User: The target is a DUF4404 family protein from a Betaproteobacteria bacterium, possibly one domain of it. The binder is a nanobody. Both are numbered sequentially along the chains shown.

Target: MSEPQNSASTGSERKVDLREVERLVTAIEDDLAKVRSGSADVQALRDEVDSLKQLLDSGATTHEPVHDRLRSLHGLLDTLVDDAIQGARYVAEIGRMLGM

Starting binder: QVQLVESGGGLVQAGGSLRLSCAASGFTSPPLLMRWYRQAPGKEREWVAAISSIRGSTYYADSVKGRFTISRDNAKNTVYLQMNSLKPEDTAVYYCNVIALDRGGHGVNYWGQGTQVTVSA

Here is the predicted structure of the unmutated complex.
Amino acid sequence: MSEPQNSASTGSERKVDLREVERLVTAIEDDLAKVRSGSADVQALRDEVDSLKQLLDSGATTHEPVHDRLRSLHGLLDTLVDDAIQGARYVAEIGRMLGM
Amino acid sequence: QVQLVESGGGLVQAGGSLRLSCAASGFTSPPLLMRWYRQAPGKEREWVAAISSIRGSTYYADSVKGRFTISRDNAKNTVYLQMNSLKPEDTAVYYCNVIALDRGGHGVNYWGQGTQVTVSA
């Protein structure tokens, strides 16, 4: 007996759709490219997006590294000033992907 | 309970150096971004430096570039600010700030109580 109680939760994401992650990364990258002068907060976001993009491009397809990078990006978007990149939209999307 | 404890402040002559520390504890997940801010009397709090957890990238305000260095010790969850060539205009209360996830997975800013740096002419 592997589980003593049934959990009806559908929000627990052990696997993310890497195609959706790639589309998200591209969208955020495009928005960040429109910001001409970056505050340190914008540069930190660019660095996180670049790191996630490099992970995807390297062919690393395991869920754990991608989940970790998505959690980090979510946390930064959730806390940083969002003038030009519609951070609230991205926060909601990443939250859905992570089962939040 | 999340705690940020700054230390290393004090009185120093212009041209001198100080090293600030910020020890972070009580986080449920590793910090994402660690920053230093400062606030001089009668002025708004201003950003000074930041270090990200990914790659350890560092960022500086123009007013401190070349004089200040931010670093971290990941094993100790501690961030440092090495301040060289100090000027009277660097006089301020220096605050540590950490972005990290709360228990719900949402990003939150955490602030320390600050440490006073006074640079005499």

Where does the binder sit, and what holds it there?

Model: The site lies mainly on two helical stretches of the target, Ala40 to Ser51 and Arg69 to Thr79, with Gly38 and Met100 in nearby loops. It mixes acids (Asp41, Asp47, Glu48, Asp50, Asp78) with greasy patches around Ala44 and Leu76. All structures and binding effects discussed here are computed predictions, not laboratory findings.

In the starting model, binder Leu32, Leu33 and Ile99 cover the patch around target Leu76. Binder Arg35 forms a salt bridge with target Asp41, and binder Arg55 forms one with target Asp47. Binder Tyr59 lies against target Ala40, Gln43 and Ala44, while the backbones of binder Gly105 and Gly107 hydrogen-bond to target His74 and Asp78.

User: The first mutant has four replacements: Arg35 to Tyr in CDR1, Tyr59 to Ser in CDR2, and His106 to Phe and Gly107 to Tyr in CDR3. Of these residues, only His106 has little contact, lying near target His74, Asp78 and Met100. Does the mutant still hold onto the target as well as before?

Model: No, it is predicted to hold on far less well, so the starting design remains the running best. The model finds no dependable placement for it. Losing the positive charge that pairs with target Asp41 may contribute, but the four changes can't be separated.

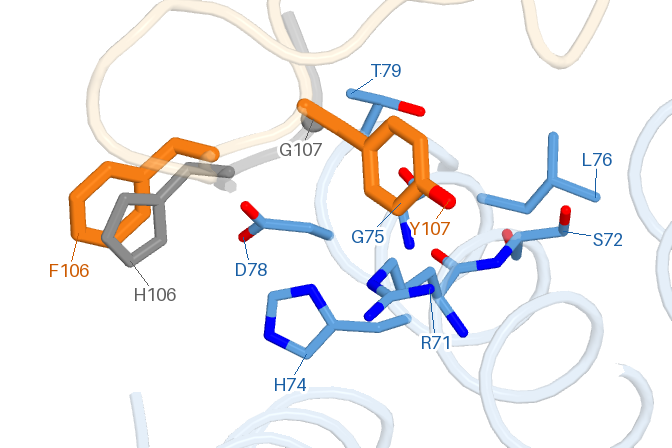
Close-up of the His106 to Phe and Gly107 to Tyr replacements, laid onto the earlier design's pose, with old side chains gray, new ones orange and target residues, including His74, Leu76 and Asp78, blue. Each close-up shows one of several predicted models, with close polar atoms joined by dashes; some don't hold up in repeat predictions, and the text doesn't count them.

User: Next, Gly105 to Ala alone, in CDR3. The glycine's backbone hydrogen-bonds to target His74. What consequence does this have for binding?

Model: Essentially none; predicted binding is about the same, and the starting design stays the running best. Ala105 keeps the backbone hydrogen bond to target His74. A methyl group is a small addition, and that bond does not depend on the side chain.

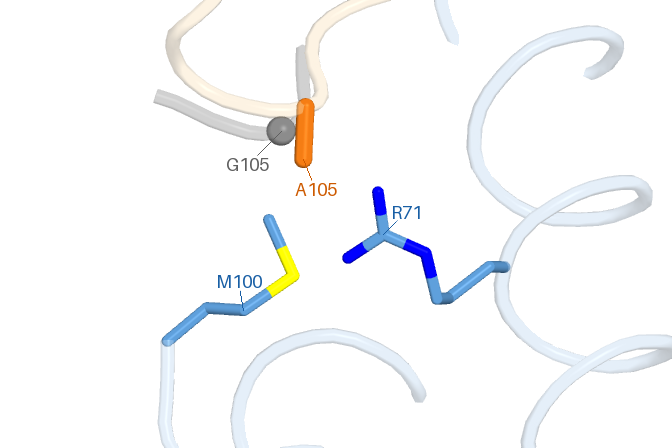
Close-up of the Gly105 to Ala replacement, with target Arg71 and Met100.

User: Then a mutant with Ile54 to His and Ser57 to Arg in CDR2, plus Leu101 to His and Gly105 to Asn in CDR3. Ile54 packs against target Ser51 and Arg69, Ser57 hydrogen-bonds to target Asp47, Leu101 lies loosely near target Arg71 and Gly75, and Gly105 holds His74 through its backbone. Better, worse or tie?

Model: Worse, by a large predicted margin; the running best is unchanged. No reliable bound arrangement emerges, so the new side chains can't be assigned contacts. Two greasy residues become polar here, a possible cost, but the group doesn't reveal which replacement matters.

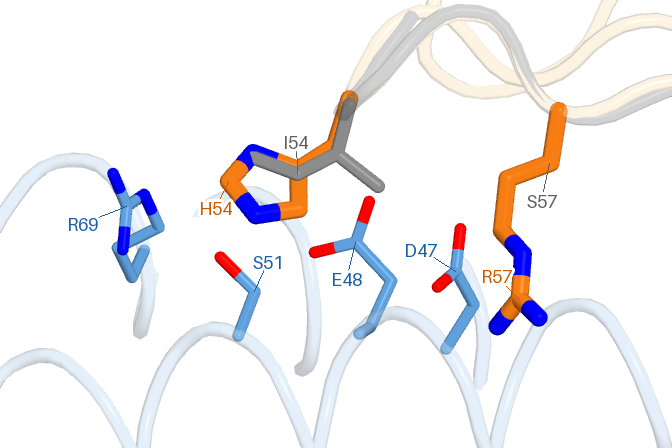
Close-up of the Ile54 to His and Ser57 to Arg replacements, laid onto the earlier design's pose, near target Asp47, Glu48, Ser51 and Arg69.

User: Now Tyr59 to Trp in CDR2, on its own. The tyrosine packs against target Ala40, Gln43 and Ala44. What does the replacement do to affinity for the target?

Model: It raises it, according to the prediction, and this mutant becomes the running best. Trp59 keeps those three contacts, adds packing on target Asp47 and hydrogen-bonds to target Gln43. Binder Arg55 also gains a salt bridge with target Asp50. The larger aromatic surface probably helps.

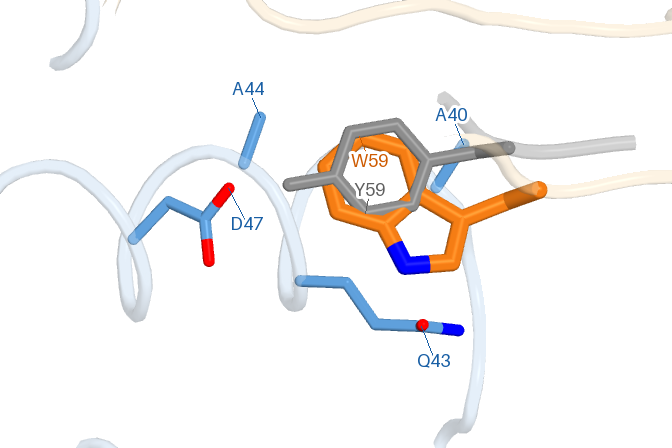
Close-up of the Tyr59 to Trp replacement, with target Ala40, Gln43, Ala44 and Asp47.

User: With Trp59 in place, consider Ile54 to Tyr in CDR2. The isoleucine now packs on target Asp47, Glu48, Ser51 and Arg69. A colleague thinks this mutant binds more poorly than the running best. Is that true?

Model: No, it is predicted to bind more strongly, and it becomes the running best. Tyr54 packs on target Ser51 and Arg69 only, so the gain isn't a matter of more contacts at this position. Nearby, binder Arg55 gains packing on Ser51 but loses it on Asp47, and Trp59 no longer packs on Ala40. An aromatic ring beside the positively charged Arg69 may be favorable, though the contacts don't fully explain the result.

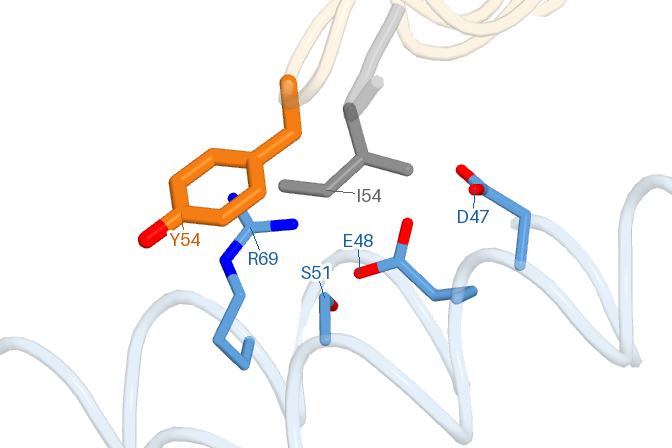
Close-up of the Ile54 to Tyr replacement, with target Asp47, Glu48, Ser51 and Arg69.

User: Back to CDR3: Gly107 to Ser alone. The glycine's backbone hydrogen-bonds to target Asp78. Does this mutant hold on as well as the running best?

Model: No, much less well in the prediction, so the running best stays. The modelled complex is too uncertain to say what Ser107 touches. Serine is small and polar, yet it still brings a side chain where glycine has none, which may be the difficulty.

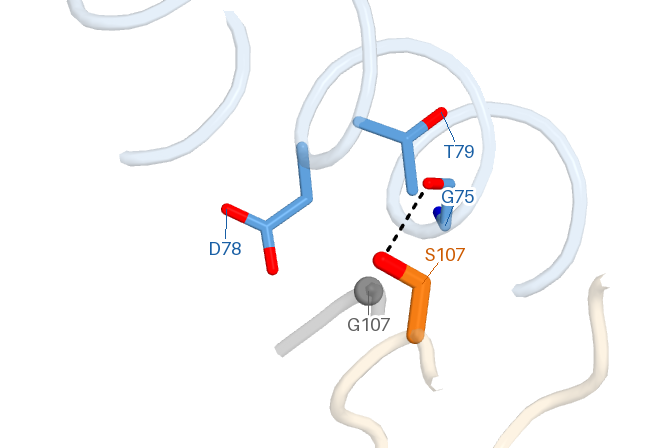
Close-up of the Gly107 to Ser replacement, with target Gly75, Asp78 and Thr79.

User: The next mutant combines Leu33 to Tyr in CDR1, Ser52 to Phe in CDR2, and Gly105 to Leu and Val108 to Trp in CDR3. Leu33 packs on target Ala44 and Leu76, Ser52 hydrogen-bonds to Asp47, Gly105 reaches His74 through its backbone, and Val108 is only loosely near Thr79. What is the consequence for binding?

Model: Binding becomes much weaker in the prediction, and the running best is kept. The model can't place this mutant with confidence. Every replacement adds bulk, so crowding is plausible, but no single one can be blamed.

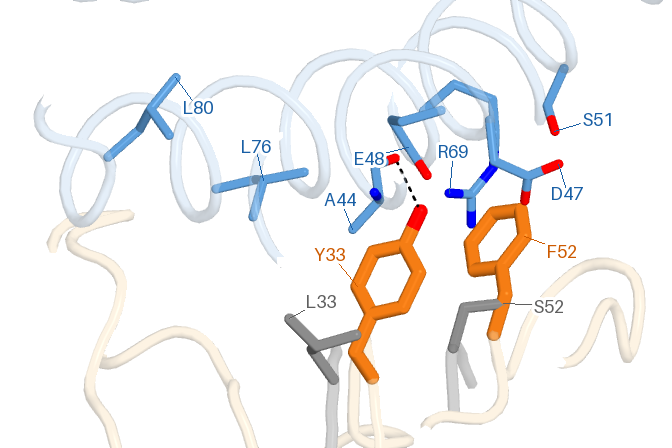
Close-up of the Leu33 to Tyr and Ser52 to Phe replacements, near target residues including Ala44, Asp47, Glu48 and Leu76.

User: Take Gly104 to Asn alone, in CDR3. The glycine sits at the edge, with only slight contact to target Met100. Better, worse or tie?

Model: A tie, as predicted; the running best doesn't change. Asn104 has the same slight contact with Met100. A residue so marginal to the interface probably has little influence on it.

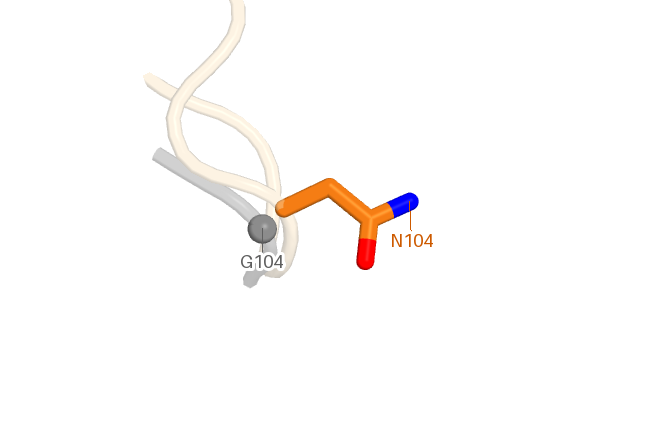
Close-up of the Gly104 to Asn replacement, with no target residue close enough to be drawn.

User: Position 107 again, this time Gly107 to Pro. The glycine still makes its backbone hydrogen bond to target Asp78. What does proline do to affinity?

Model: It lowers it sharply in the prediction, leaving the running best in place. No trustworthy pose results. Proline is rigid and lacks the backbone N–H of other residues, so it could disturb both the loop and its hydrogen bonding.

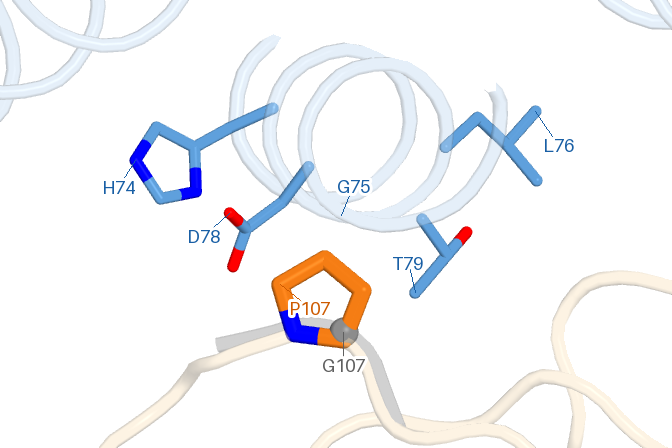
Close-up of the Gly107 to Pro replacement, laid onto the earlier design's pose, near target residues including His74, Gly75 and Asp78.

User: Now Leu33 to Met alone, in CDR1. Leu33 packs on target Ala44 and Leu76. Would a colleague be right to expect poorer binding than the running best?

Model: Yes, the prediction agrees: binding is weaker, and the running best stands. Met33 still packs on target Ala44 but no longer on Leu76. Elsewhere, binder Arg55 loses its hydrogen bond to target Gln54, and Ile99 its packing on Leu80. Methionine is also greasy, so the lost contacts are a likelier reason than polarity.

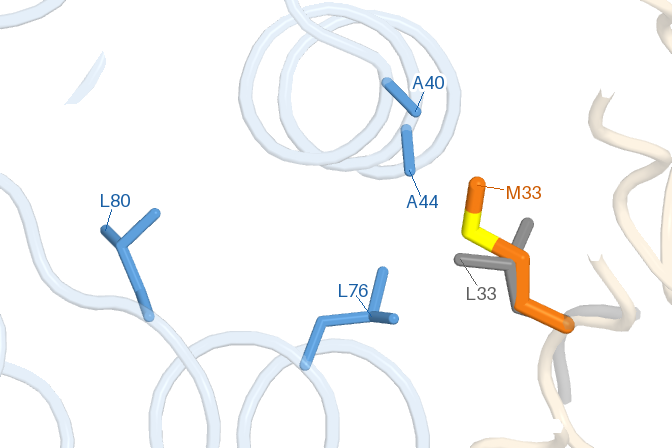
Close-up of the Leu33 to Met replacement, with target Ala40, Ala44, Leu76 and Leu80.

User: Another group: Arg55 to Gly and Trp59 to Tyr in CDR2, with Gly105 to Ala and His106 to Gly in CDR3. Arg55 forms salt bridges with target Asp47 and Asp50, Trp59 packs on Gln43, Ala44 and Asp47 and hydrogen-bonds to Gln43, Gly105 holds His74 by its backbone, and His106 makes only slight contact. Does this mutant hold on as well?

Model: No, far less well in the prediction, and the running best remains. The complex isn't modelled reliably. Removing the arginine's charge beside two acids may hurt, as may undoing the favorable Trp59, but the effects are entangled.

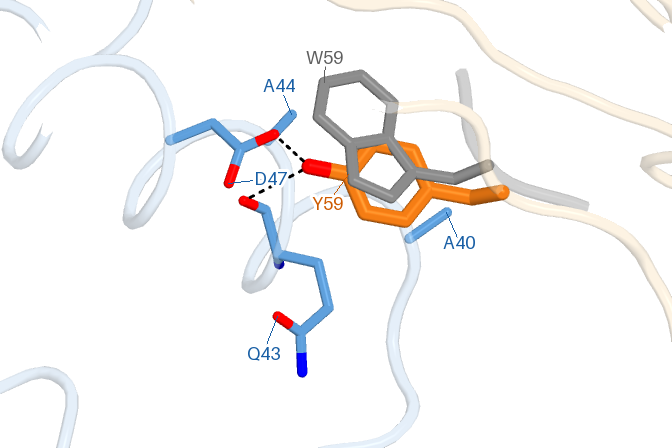
Close-up of the Trp59 to Tyr replacement, with target Ala40, Gln43, Ala44 and Asp47.

User: What about Ser52 to Leu alone, in CDR2? The serine hydrogen-bonds to target Asp47. What is the consequence?

Model: Little or none; predicted binding is about the same, so the running best is retained. Leu52 gives up the hydrogen bond and packs on Asp47 instead, while binder Leu101 gains packing on target Arg71. These exchanges may roughly balance.

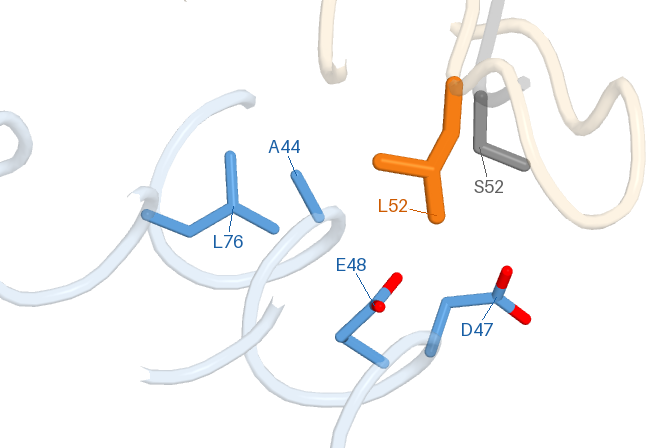
Close-up of the Ser52 to Leu replacement, with target Ala44, Asp47, Glu48 and Leu76.

User: In CDR1, Leu32 to Tyr alone. The leucine packs on target Ser72, Gly75 and Leu76. Better, worse or tie?

Model: Worse, and by a wide predicted margin; the running best is unchanged. The model gives no settled pose. Tyrosine is larger and more polar than leucine, so it may not suit this spot.

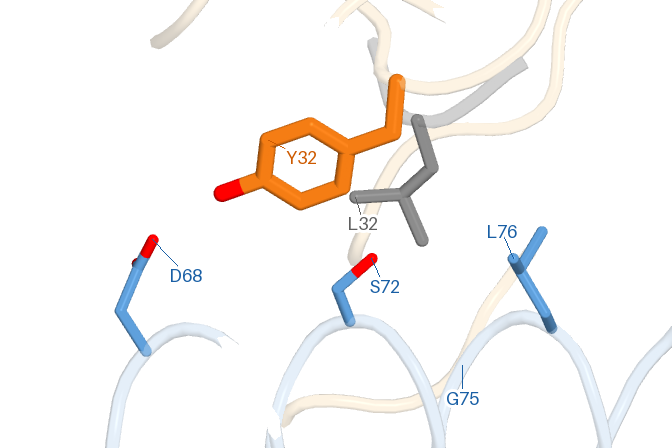
Close-up of the Leu32 to Tyr replacement, laid onto the earlier design's pose, with target Asp68, Ser72, Gly75 and Leu76.

User: Here is a group of four: Leu33 to Tyr in CDR1, Arg55 to Ser and Ser57 to Arg in CDR2, and Gly105 to Ala in CDR3. Leu33 packs on target Ala44 and Leu76, Arg55 bridges Asp47 and Asp50, Ser57 hydrogen-bonds to Asp47, and Gly105's backbone holds His74. What does this do to affinity?

Model: It raises it in the prediction, and all four replacements carry forward in the new running best. Tyr33 packs on target Ala44, Asp47 and Leu76, and its side chain hydrogen-bonds to Asp47 and Glu48 and to the backbone of Ala44 and Glu48. Ser55 hydrogen-bonds to Asp47, while Arg57 forms a salt bridge with Asp50. Ala105 keeps the bond to His74, adds one with the backbone of Gly75 and packs on Met100. Binder Leu32 now packs only on Ser72. The new polar and charged contacts with the acids may drive the gain, but the credit belongs to the group.

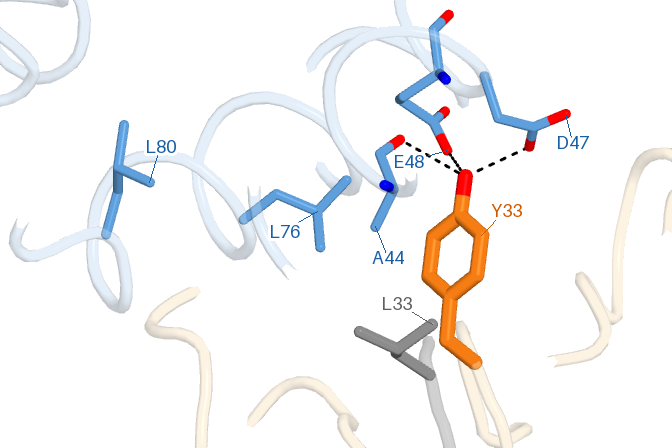
Close-up of the Leu33 to Tyr replacement, with target Ala44, Asp47, Glu48, Leu76 and Leu80.

User: From that design, try Tyr33 to Arg, Tyr54 to Phe, Ala105 to Met and Asn109 to Trp together. Tyr33 and Ala105 have the contacts just described, Tyr54 packs on target Ser51 and Arg69, and Asn109 lies loosely near Thr79. Is it true that this mutant binds more poorly than the running best?

Model: Yes, much more poorly in the prediction, so the running best holds. No arrangement is modelled confidently. Replacing Tyr33 removes a well-connected side chain, a plausible cost, but the other three changes cloud the picture.

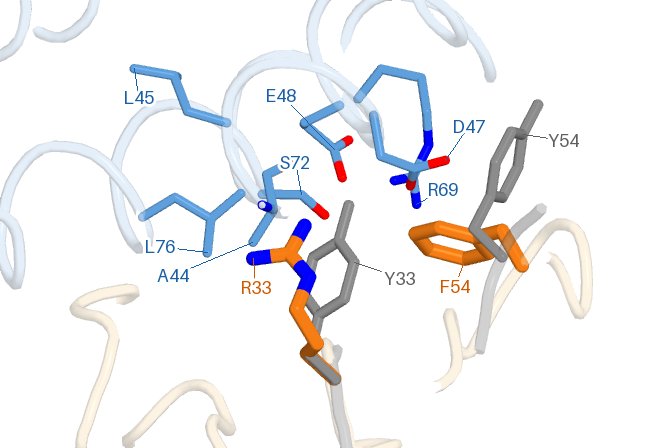
Close-up of the Tyr33 to Arg and Tyr54 to Phe replacements, laid onto the earlier design's pose, near target residues including Ala44, Asp47, Glu48 and Arg69.

User: Next, Ser53 to Ala alone, in CDR2. The serine has no lasting contact with the target. Does the mutant hold on as well?

Model: Yes, about equally well in the prediction, and the running best is kept. Ala53 makes no lasting contact either, which fits the small effect. Binder Ala105 does lose its hydrogen bond with the backbone of target Gly75, without a clear penalty.

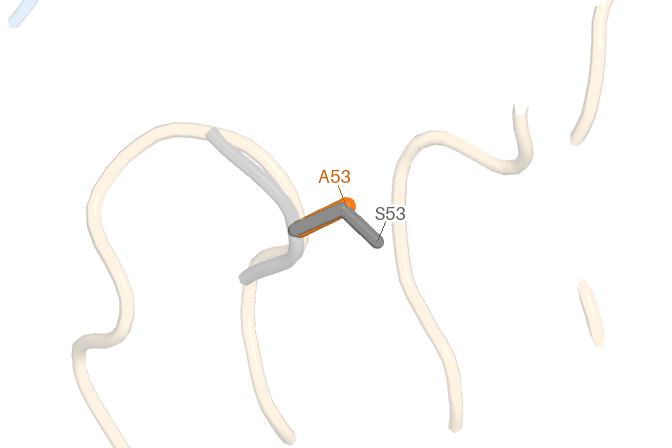
Close-up of the Ser53 to Ala replacement, with no target residue close enough to be drawn.

User: Another group: Leu32 to Thr in CDR1, Ser55 to Asn in CDR2, and Arg103 to Ile and Ala105 to Asp in CDR3. Leu32 packs on target Ser72, Ser55 hydrogen-bonds to Asp47, Arg103 only grazes Arg71, and Ala105 bonds to His74 and Gly75 through its backbone and packs on Met100. What is the consequence?

Model: Binding becomes far weaker in the prediction, and the running best stays. The pose can't be trusted, so new contacts are unknown. A charged aspartate replacing Ala105 beside greasy Met100 is one possible problem among four changes.

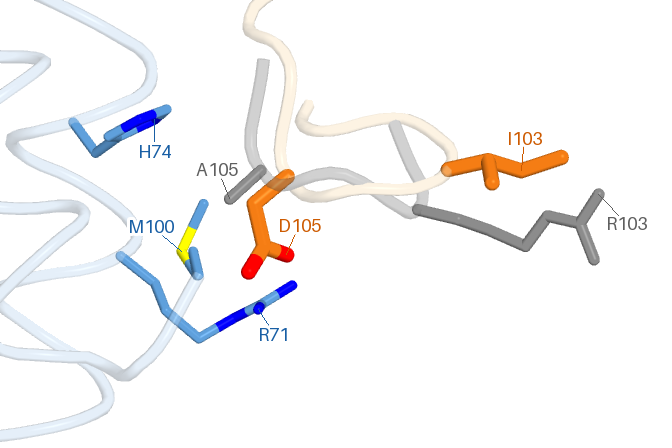
Close-up of the Ala105 to Asp and Arg103 to Ile replacements, laid onto the earlier design's pose, with target Arg71, His74 and Met100.

User: Once more at position 107: Gly107 to Val alone. In the current design, this glycine shares a backbone hydrogen bond with target Gly75. Better, worse or tie?

Model: Worse, again by a large predicted margin, with no change to the running best. The model doesn't converge on a clear pose. Valine, like the serine and proline tried here, adds a side chain that this tight position may not accommodate.

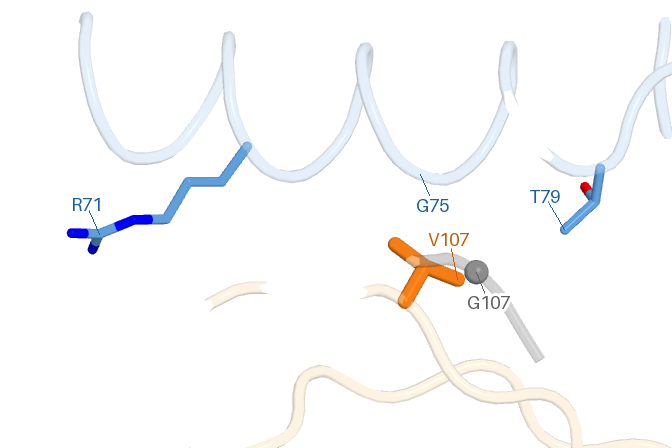
Close-up of the Gly107 to Val replacement, with target Arg71, Gly75 and Thr79.

User: And Ile99 to Asn alone, in CDR3? The isoleucine now has only light contact with target Asp41 and Leu76. What does this do to affinity?

Model: It lowers it greatly in the prediction, so the running best is kept. The mutant has no dependable modelled pose. Exchanging a greasy side chain for a polar one near Leu76 is a plausible cause, though such light contacts don't explain so large a drop.

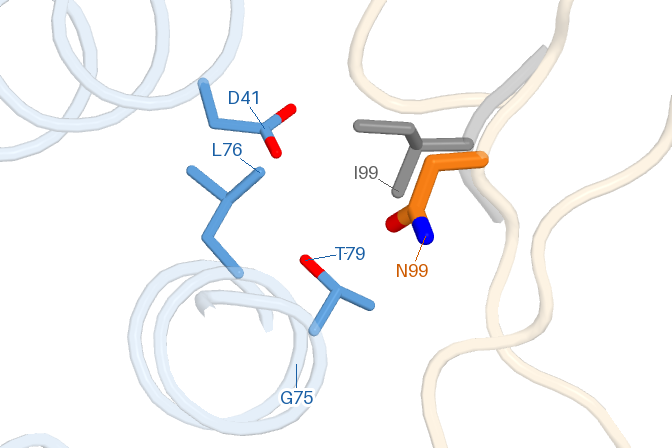
Close-up of the Ile99 to Asn replacement, laid onto the earlier design's pose, with target Asp41, Gly75, Leu76 and Thr79.

User: Which design is the overall best, then?

Model: It is the one carrying Leu33 to Tyr, Ile54 to Tyr, Arg55 to Ser, Ser57 to Arg, Tyr59 to Trp and Gly105 to Ala. It is predicted to bind far better than the starting design, with a confidently modelled interface.

Final binder: QVQLVESGGGLVQAGGSLRLSCAASGFTSPPLYMRWYRQAPGKEREWVAAISSYSGRTWYADSVKGRFTISRDNAKNTVYLQMNSLKPEDTAVYYCNVIALDRGAHGVNYWGQGTQVTVSA

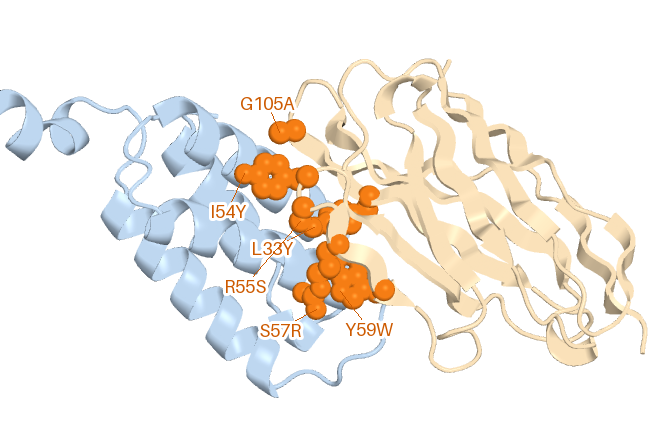
The whole final complex, with the target pale blue, the binder pale orange and the side chains that differ from the start shown as orange spheres.

User: What does this target want from a binder?

Model: The predictions favor aromatic side chains in CDR2 at two positions: Trp59 against target Gln43 and Asp47, and Tyr54 against Ser51 and Arg69. Each improved the prediction on its own.

Facing the acids, they favor polar or positive partners: Tyr33 for Asp47 and Glu48, Ser55 for Asp47, and Arg57 for Asp50. These arrived together, and Tyr33 and Arg57 each also appeared in a failed group, so their value may depend on their neighbors. Arg35 keeps its salt bridge with Asp41 in the final model; its only replacement came within a failed group.

Two greasy residues look worth keeping, Leu32 and Ile99, since Tyr at 32 and Asn at 99 were each strongly unfavorable alone. Gly107 is the clearest position to leave alone: Ser, Pro and Val each cost a great deal. At 105, small is safe. Alanine alone changed little, while Asn, Leu, Met and Asp appeared only in groups that failed.

Positions 52, 53 and 104 tolerated the single replacements tried, so they offer room for change but little sign of gain. What the predictions advise against is a side chain at 107, a polar residue at 99, or several bulky replacements at once.